Biochemist: The target is an acyl carrier protein from Burkholderiales: MSNVENKVGAITLEQVAEVVAKRFKLKIERIVEEATLEELGFDSLSQVDLALLLEKKLDIKIPDAELAKINSIGDILQFANAELV

The starting design is a 94-residue minibinder: SQDARDYFALLMLARRVLNGETFEAVRDSMYDTLMGSSLKVAEKFEDVIKKFIKTLEEDPDDPELDRLYIKKLKEIKPFVRETVKEKRKKNPNN

Here is the predicted structure of the unmutated complex.
């Protein structure tokens, strides 16, 4: 059964930080909710890589229009958890 | 700005290919978007593809996924390169 997490608060900072840190070779302590993607060193295409990573590893599917609005790790968490409601 | 919108559209076409669509499925849309964009945008897109390939080749994290991405990006790259060359011939004000 495909299940990202339990129904409420299924996507945690820890889950996102783990897959992001591994993929992009970042220190996991840098990946906090207030961290912007720009501060973490993401550029245009690495943001595409990030969106693909989230989809493949965490089943977080960010539409193109919403991806344009994502600026921080916290934005990812808000989007992911809003979609569960 | 229009440049930002055009560049983002190109990135989303690349996203479709990296996410599993064939390059053939997006090729006409990518051509039209590149030709309709400024030369600056088209060159920026070519540059970012080259940098992404280099990053994946030099510092792989997930070898199977990275090889797939490299394969797909290497399909896109020569097409974009040729389209940028075509734009330069048609647009004397780079």
């Amino acid at each position: 059964m495909s299940n990202v997490e339990n129904k409420v608060g299924a996507i945690t900072l820890e889950q996102v930080a783990e897959v992001v840190a591994k993929r992009f070779k970042l220190k996991i302590e840098r990946i906090v909710e207030e961290a912007t993607l720009e501060e973490l060193g993401f550029d245009s295409l690495s943001q595409v890589d990030l969106a693909l990573l989230l989809e493949k590893k965490l089943d977080i599917k960010i539409p193109d229009a919403e991806l344009a609005k994502i600026n921080s790790i916290g934005d990812i968490l808000q989007f992911a958890n809003a979609e569960l409601v | 700005s229009q440049d930002a919108r055009d560049y983002f559209a190109l990135l989303m076409l690349a996203r479709r290919v990296l996410n599993g669509e064939t390059f053939e499925a997006v090729r006409d849309s990518m051509y039209d978007t590149l030709m309709g964009s400024s030369l600056k945008v088209a060159e920026k897109f070519e540059d970012v593809i080259k940098k992404f390939i280099k990053t994946l080749e030099e510092d792989p994290d997930d070898p199977e996924l990275d090889r797939l991405y490299i394969k797909k990006l290497k399909e896109i790259k020569p097409f974009v390169r040729e389209t940028v060359k075509e734009k330069r011939k048609k647009n004397p004000n780079n």

Where do they meet?

Structural biologist: The binder covers the target's hydrophobic Leu45, Val48, Leu52 and Leu67, with acidic Asp49, Glu55 and Asp64 nearby and basic Arg23 and Lys25 to one side. All structures and binding effects here come from computational prediction, not laboratory measurement.

Biochemist: In the binder's first helix, Leu18 packs against target Leu52. Does L18N help or harm binding?

Structural biologist: It is predicted to harm it badly. No reliable pose emerges, probably because a polar amide is a poor partner for leucine.

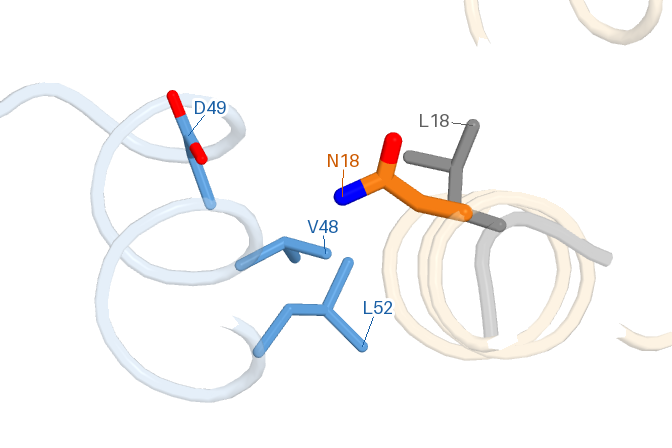
L18N laid onto the earlier pose near target Val48, Asp49 and Leu52, with the old side chain gray, the new one orange and target residues blue. In every panel, a dashed line is a polar contact in that particular model; the discussion ignores those that don't recur across predictions.

Biochemist: Binder Asp61, in a loop, touches target Lys22 and forms a salt bridge with Arg23. Does D61W compromise binding?

Structural biologist: Yes, in the model. Tryptophan touches both and reaches target Leu53, but that apparently cannot repay the lost charge pair.

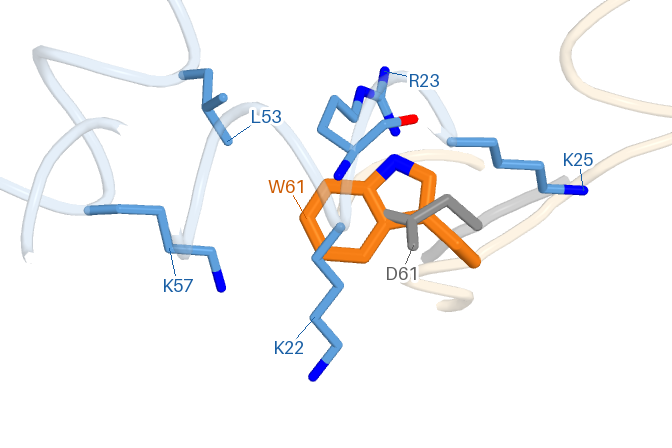
D61W with target Lys22, Arg23, Lys25, Leu53 and Lys57.

Biochemist: Ala14, in the binder's first helix, has no steady target contact. Is A14V beneficial?

Structural biologist: Yes, the predicted benefit is large. Valine reaches target Leu45, plausibly filling a hydrophobic gap, although binder Tyr69 slips off target Leu52. This becomes the current lead.

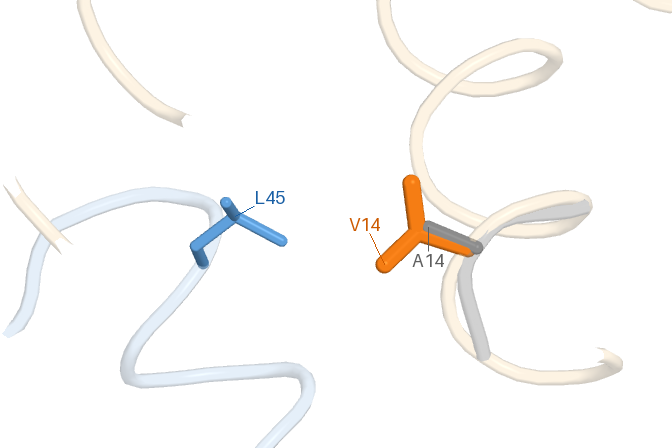
A14V with target Leu45.

Biochemist: Back to binder Leu18, against target Leu52. Does L18Y make the association less stable?

Structural biologist: Much less stable, by prediction, with no dependable pose. Asparagine may be too polar and tyrosine too bulky for a spot that suits leucine.

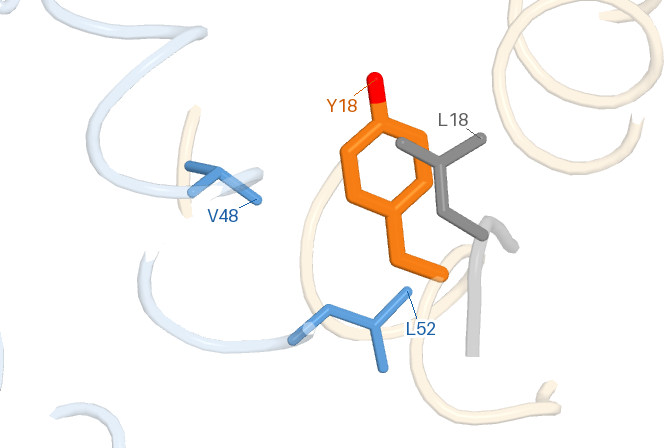
L18Y with target Val48 and Leu52.

Biochemist: Pro78, in the binder's fourth helix, makes no lasting target contact. With P78K, is binding tightened or loosened?

Structural biologist: Greatly loosened, the model suggests. Lysine makes none either, yet the pose shifts: binder Leu11 leaves target Ser44 and Leu45, while Tyr7 and Phe8 find new partners. Proline may help shape the binder, though the contacts don't establish that.

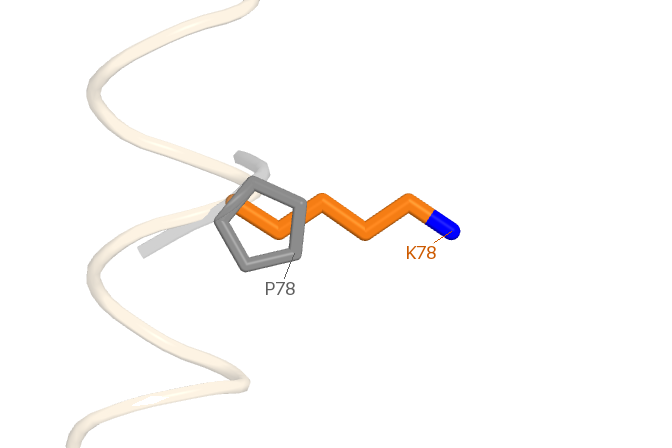
P78K, with the old binder laid onto the new pose and no target residue close enough to draw.

Biochemist: Tyr69, in the same helix, only grazes target Arg23, Asp49 and Leu52. Does Y69D help or harm?

Structural biologist: The prediction is severe harm, with no convincing pose. Such light contacts hardly explain it, but the ring may support the binder's own packing, and aspartate could repel target Asp49.

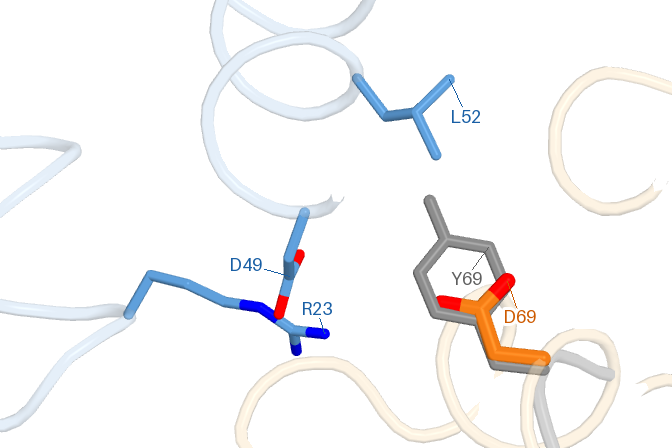
Y69D laid onto the earlier pose near target Arg23, Asp49 and Leu52.

Biochemist: Met12, in the binder's first helix, rests on target Asp64 and Leu67. Does M12N compromise binding?

Structural biologist: Yes, heavily, according to the model, which cannot place the binder with confidence. Short, polar asparagine presumably fails to cover Leu67 as methionine does.

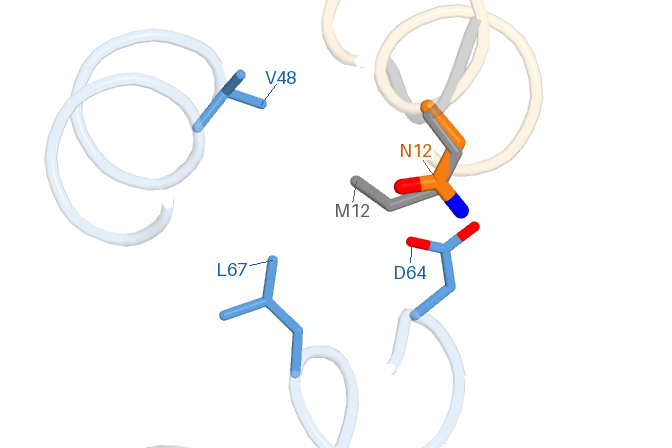
M12N laid onto the earlier pose near target Val48, Asp64 and Leu67.

Biochemist: The binder's Val48, in its third helix, contacts target Leu45. Is V48L beneficial?

Structural biologist: No, it is predicted to be detrimental. Leucine keeps that contact and others appear elsewhere, but binder Val14 loses Leu45 and Tyr7 loses its hydrogen bond to target Ser44. The extra bulk may nudge the first helix away.

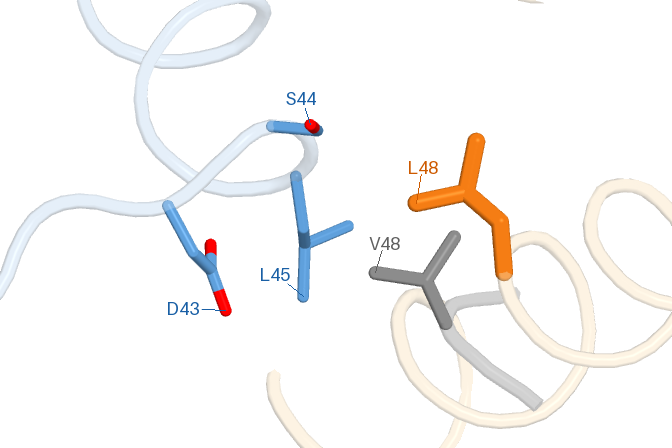
V48L with target Asp43, Ser44 and Leu45.

Biochemist: Binder Arg15, in the first helix, lies on target Val48, pairs with Asp64 and hydrogen-bonds to the Ile62 backbone. Does R15N destabilize the association?

Structural biologist: Yes, the computed loss is large, and no trustworthy pose remains. Asparagine probably lacks both the reach and the charge needed here.

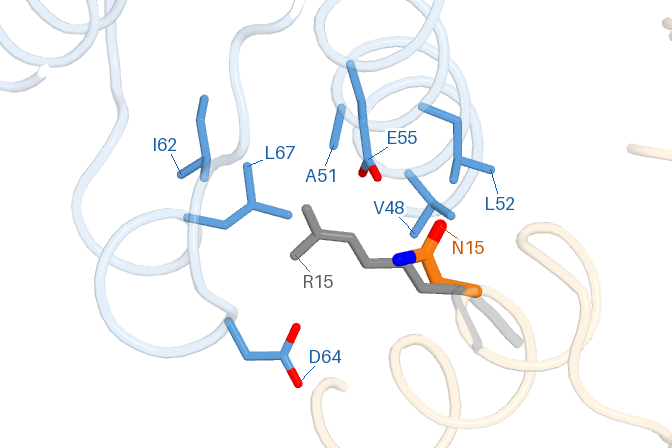
R15N laid onto the earlier pose near target Val48, Glu55, Ile62 and Asp64.

Biochemist: Lys51, in the binder's third helix, makes a salt bridge with target Asp43. Does K51D tighten or loosen binding?

Structural biologist: Seemingly neither, in the prediction. Aspartate has no steady target contact, so that bridge appears dispensable. The current lead stays.

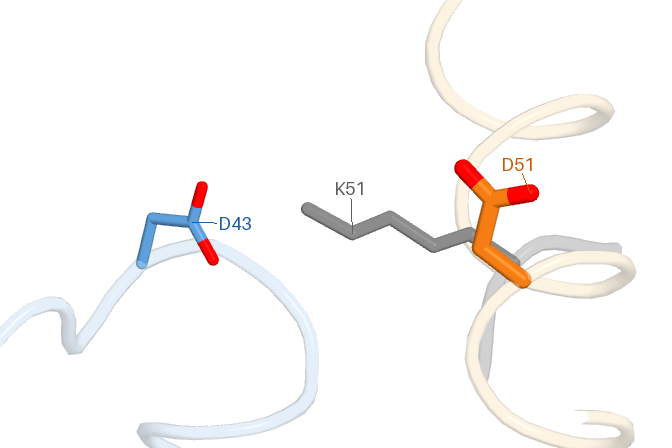
K51D with target Asp43.

Biochemist: Leu65, in the binder's fourth helix, leans on target Lys56. Does L65M help or harm?

Structural biologist: Neither, really, as modelled. Methionine keeps Lys56 and adds target Arg23, but the two similarly sized hydrophobic residues seem interchangeable. Leucine stays.

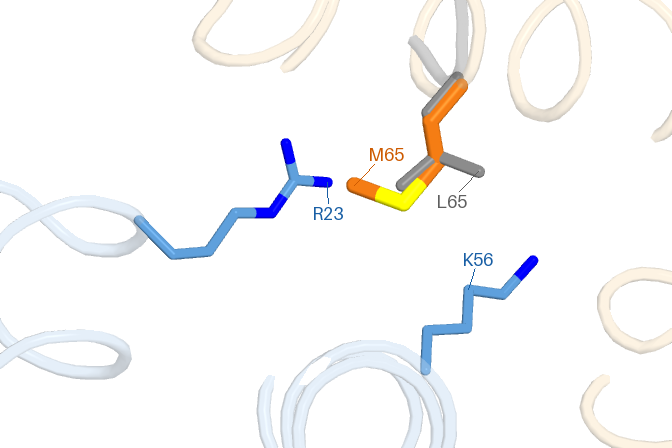
L65M with target Arg23 and Lys56.

Biochemist: Asn19, in the binder's first helix, touches target Leu52. Does N19D compromise binding?

Structural biologist: Yes, predicted binding suffers greatly, and the pose becomes uncertain. The shape hardly changes, so the likely cause is a negative charge beside target Leu52 and Glu55.

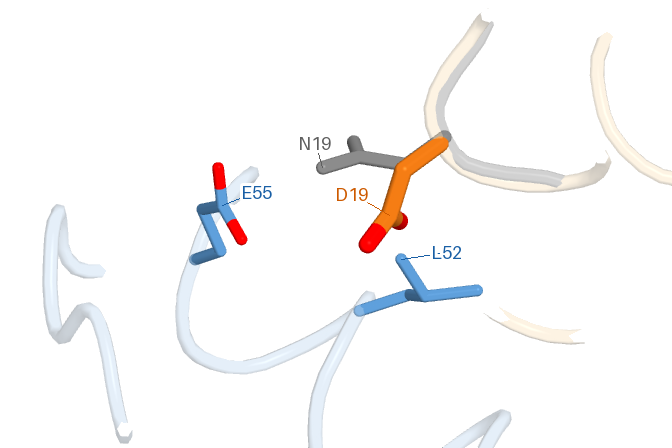
N19D laid onto the earlier pose near target Leu52 and Glu55.

Biochemist: Phe52, in the binder's third helix, packs against target Leu45 and Asp49. Is F52W beneficial?

Structural biologist: No, the model finds it detrimental. Tryptophan adds target Val48, and new salt bridges form elsewhere, but binder Leu11 and Val14 both lose Leu45. The broad, rigid ring may crowd that patch.

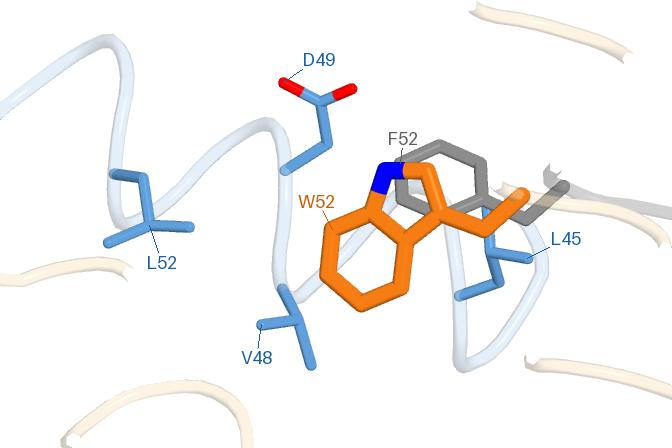
F52W with target Leu45, Val48, Asp49 and Leu52.

Biochemist: Take the same Phe52, on target Leu45 and Asp49. Does F52R make the association less stable?

Structural biologist: No, it is predicted to become more stable. Arginine keeps both contacts, adds target Ser46 and forms a salt bridge with Asp49, which binder Tyr69 now packs against too. A flexible chain with a complementary charge apparently outweighs the nearby positive charge of target Arg23 and the contacts lost by binder Leu11 and Leu65. The current lead now carries A14V and F52R.

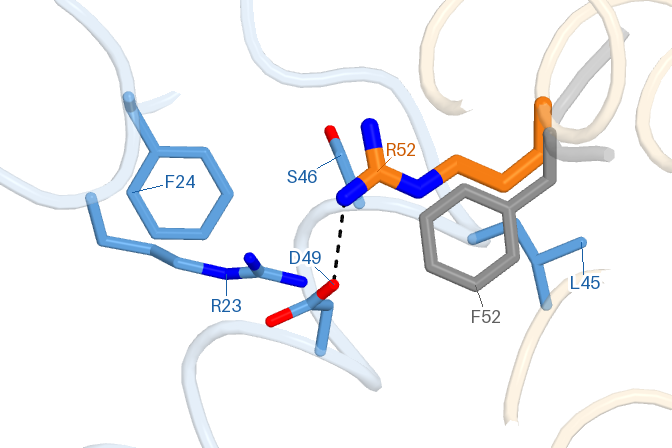
F52R with target Arg23, Phe24, Leu45, Ser46 and Asp49.

Biochemist: Binder Asp59, in the loop, pairs with target Lys25. With D59N, is binding tightened or loosened?

Structural biologist: Neither, by the look of the prediction. Asparagine still touches Lys25 without the salt bridge, so this charge seems to matter little. Aspartate stays.

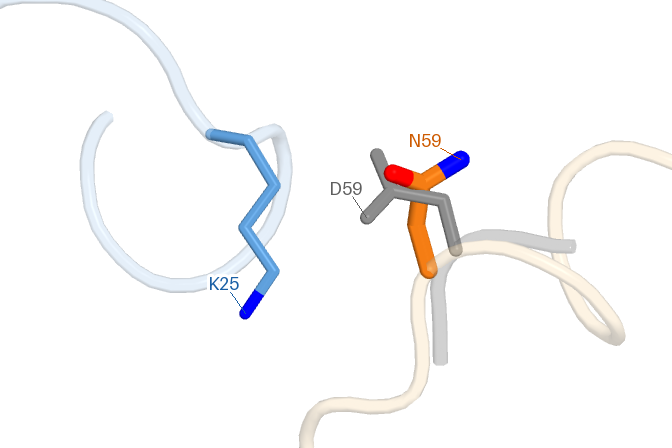
D59N with target Lys25.

Biochemist: Binder Arg15 now contacts target Val48 and Leu67, bridges to Glu55 and Asp64, and bonds to the Ile62 backbone. Does R15K help or harm?

Structural biologist: Predicted binding is about the same. Lysine gives up Glu55 and Ile62 but keeps the rest and adds target Leu52. Given the asparagine result, length and positive charge look like the essentials. Arginine stays.

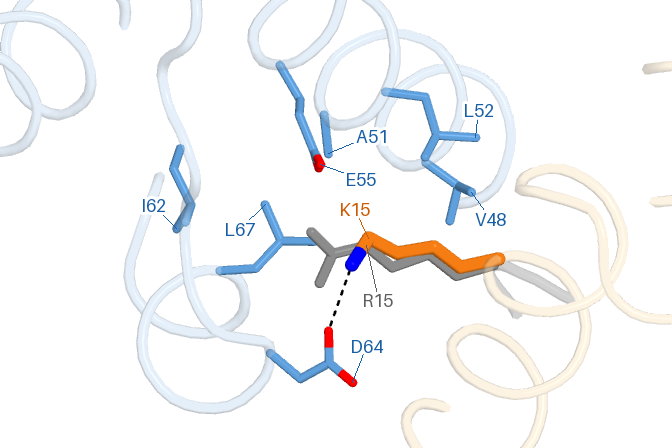
R15K with target Val48, Leu52, Glu55, Ile62, Asp64 and Leu67.

Biochemist: Binder Tyr69 now sits against target Asp49. Does Y69I compromise binding?

Structural biologist: Yes, sharply, in the model. Isoleucine touches target Asp49 and Leu52, but contacts reshuffle, with binder Phe8 leaving Asp64 and Asn19 leaving Leu52. Since aspartate also fares badly, tyrosine's shape may help seat the binder in a way hydrophobicity alone cannot.

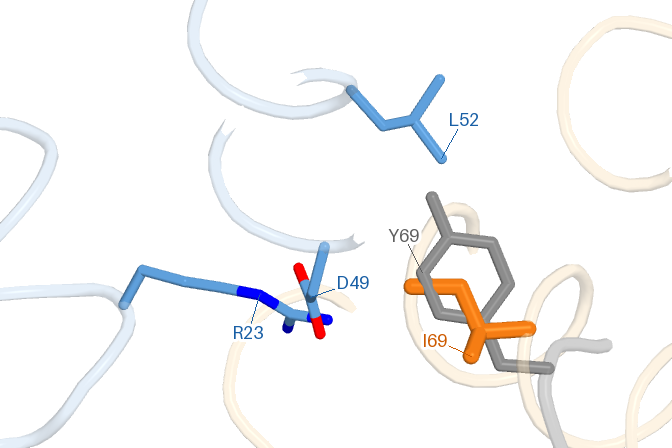
Y69I with target Arg23, Asp49 and Leu52.

Biochemist: Asp66, in the binder's fourth helix, forms a salt bridge with target Arg23. Is D66L beneficial?

Structural biologist: No, it is predicted to be strongly detrimental. Leucine merely rests on Arg23, while binder Asp61 loses its own bridge there and Pro60 loses its backbone hydrogen bond to target Lys25. Asp66 probably helps anchor that whole loop.

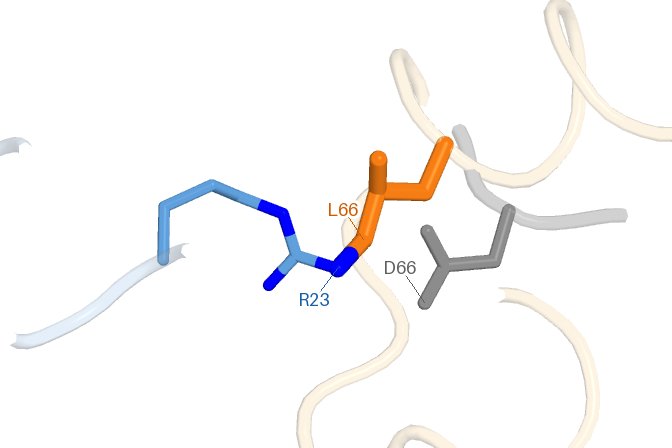
D66L with target Arg23.

Biochemist: Which candidate is best overall?

Structural biologist: The one combining A14V and F52R, with a confidently modelled interface and far better predicted binding than the start: SQDARDYFALLMLVRRVLNGETFEAVRDSMYDTLMGSSLKVAEKFEDVIKKRIKTLEEDPDDPELDRLYIKKLKEIKPFVRETVKEKRKKNPNN

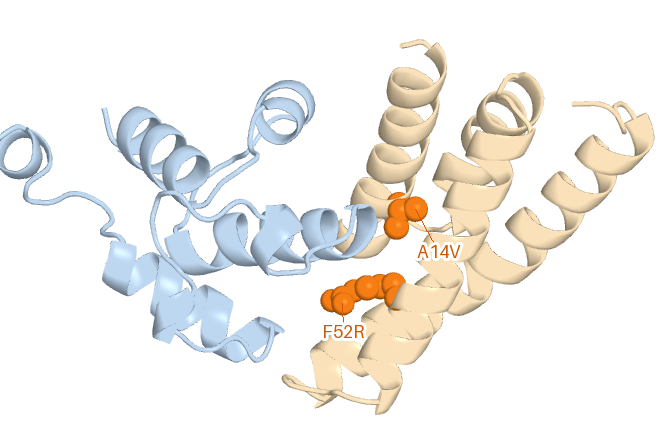
The final complex, with the target pale blue, the binder pale orange and side chains that differ from the start as orange spheres.

Biochemist: So what does this target want from a binder?

Structural biologist: The predictions favor well-fitted hydrophobic side chains over its hydrophobic patch: binder Val14 and Val48 on target Leu45, Leu18 on Leu52, and Met12 on Leu67. They also favor complementary charges: arginine or lysine at binder position 15 for target Asp64, arginine at 52 for Asp49, and aspartates at 61 and 66 for Arg23. Binder Tyr69 and Pro78 seem worth keeping despite little or no target contact, while positions 51, 59 and 65 tolerate the replacements tried.

They disfavor short polar residues at binder positions 12, 15 and 18, negative charge at 19 or 69, larger hydrophobic groups at 18, 48 or 52, and hydrophobic replacements for the aspartates that hold target Arg23.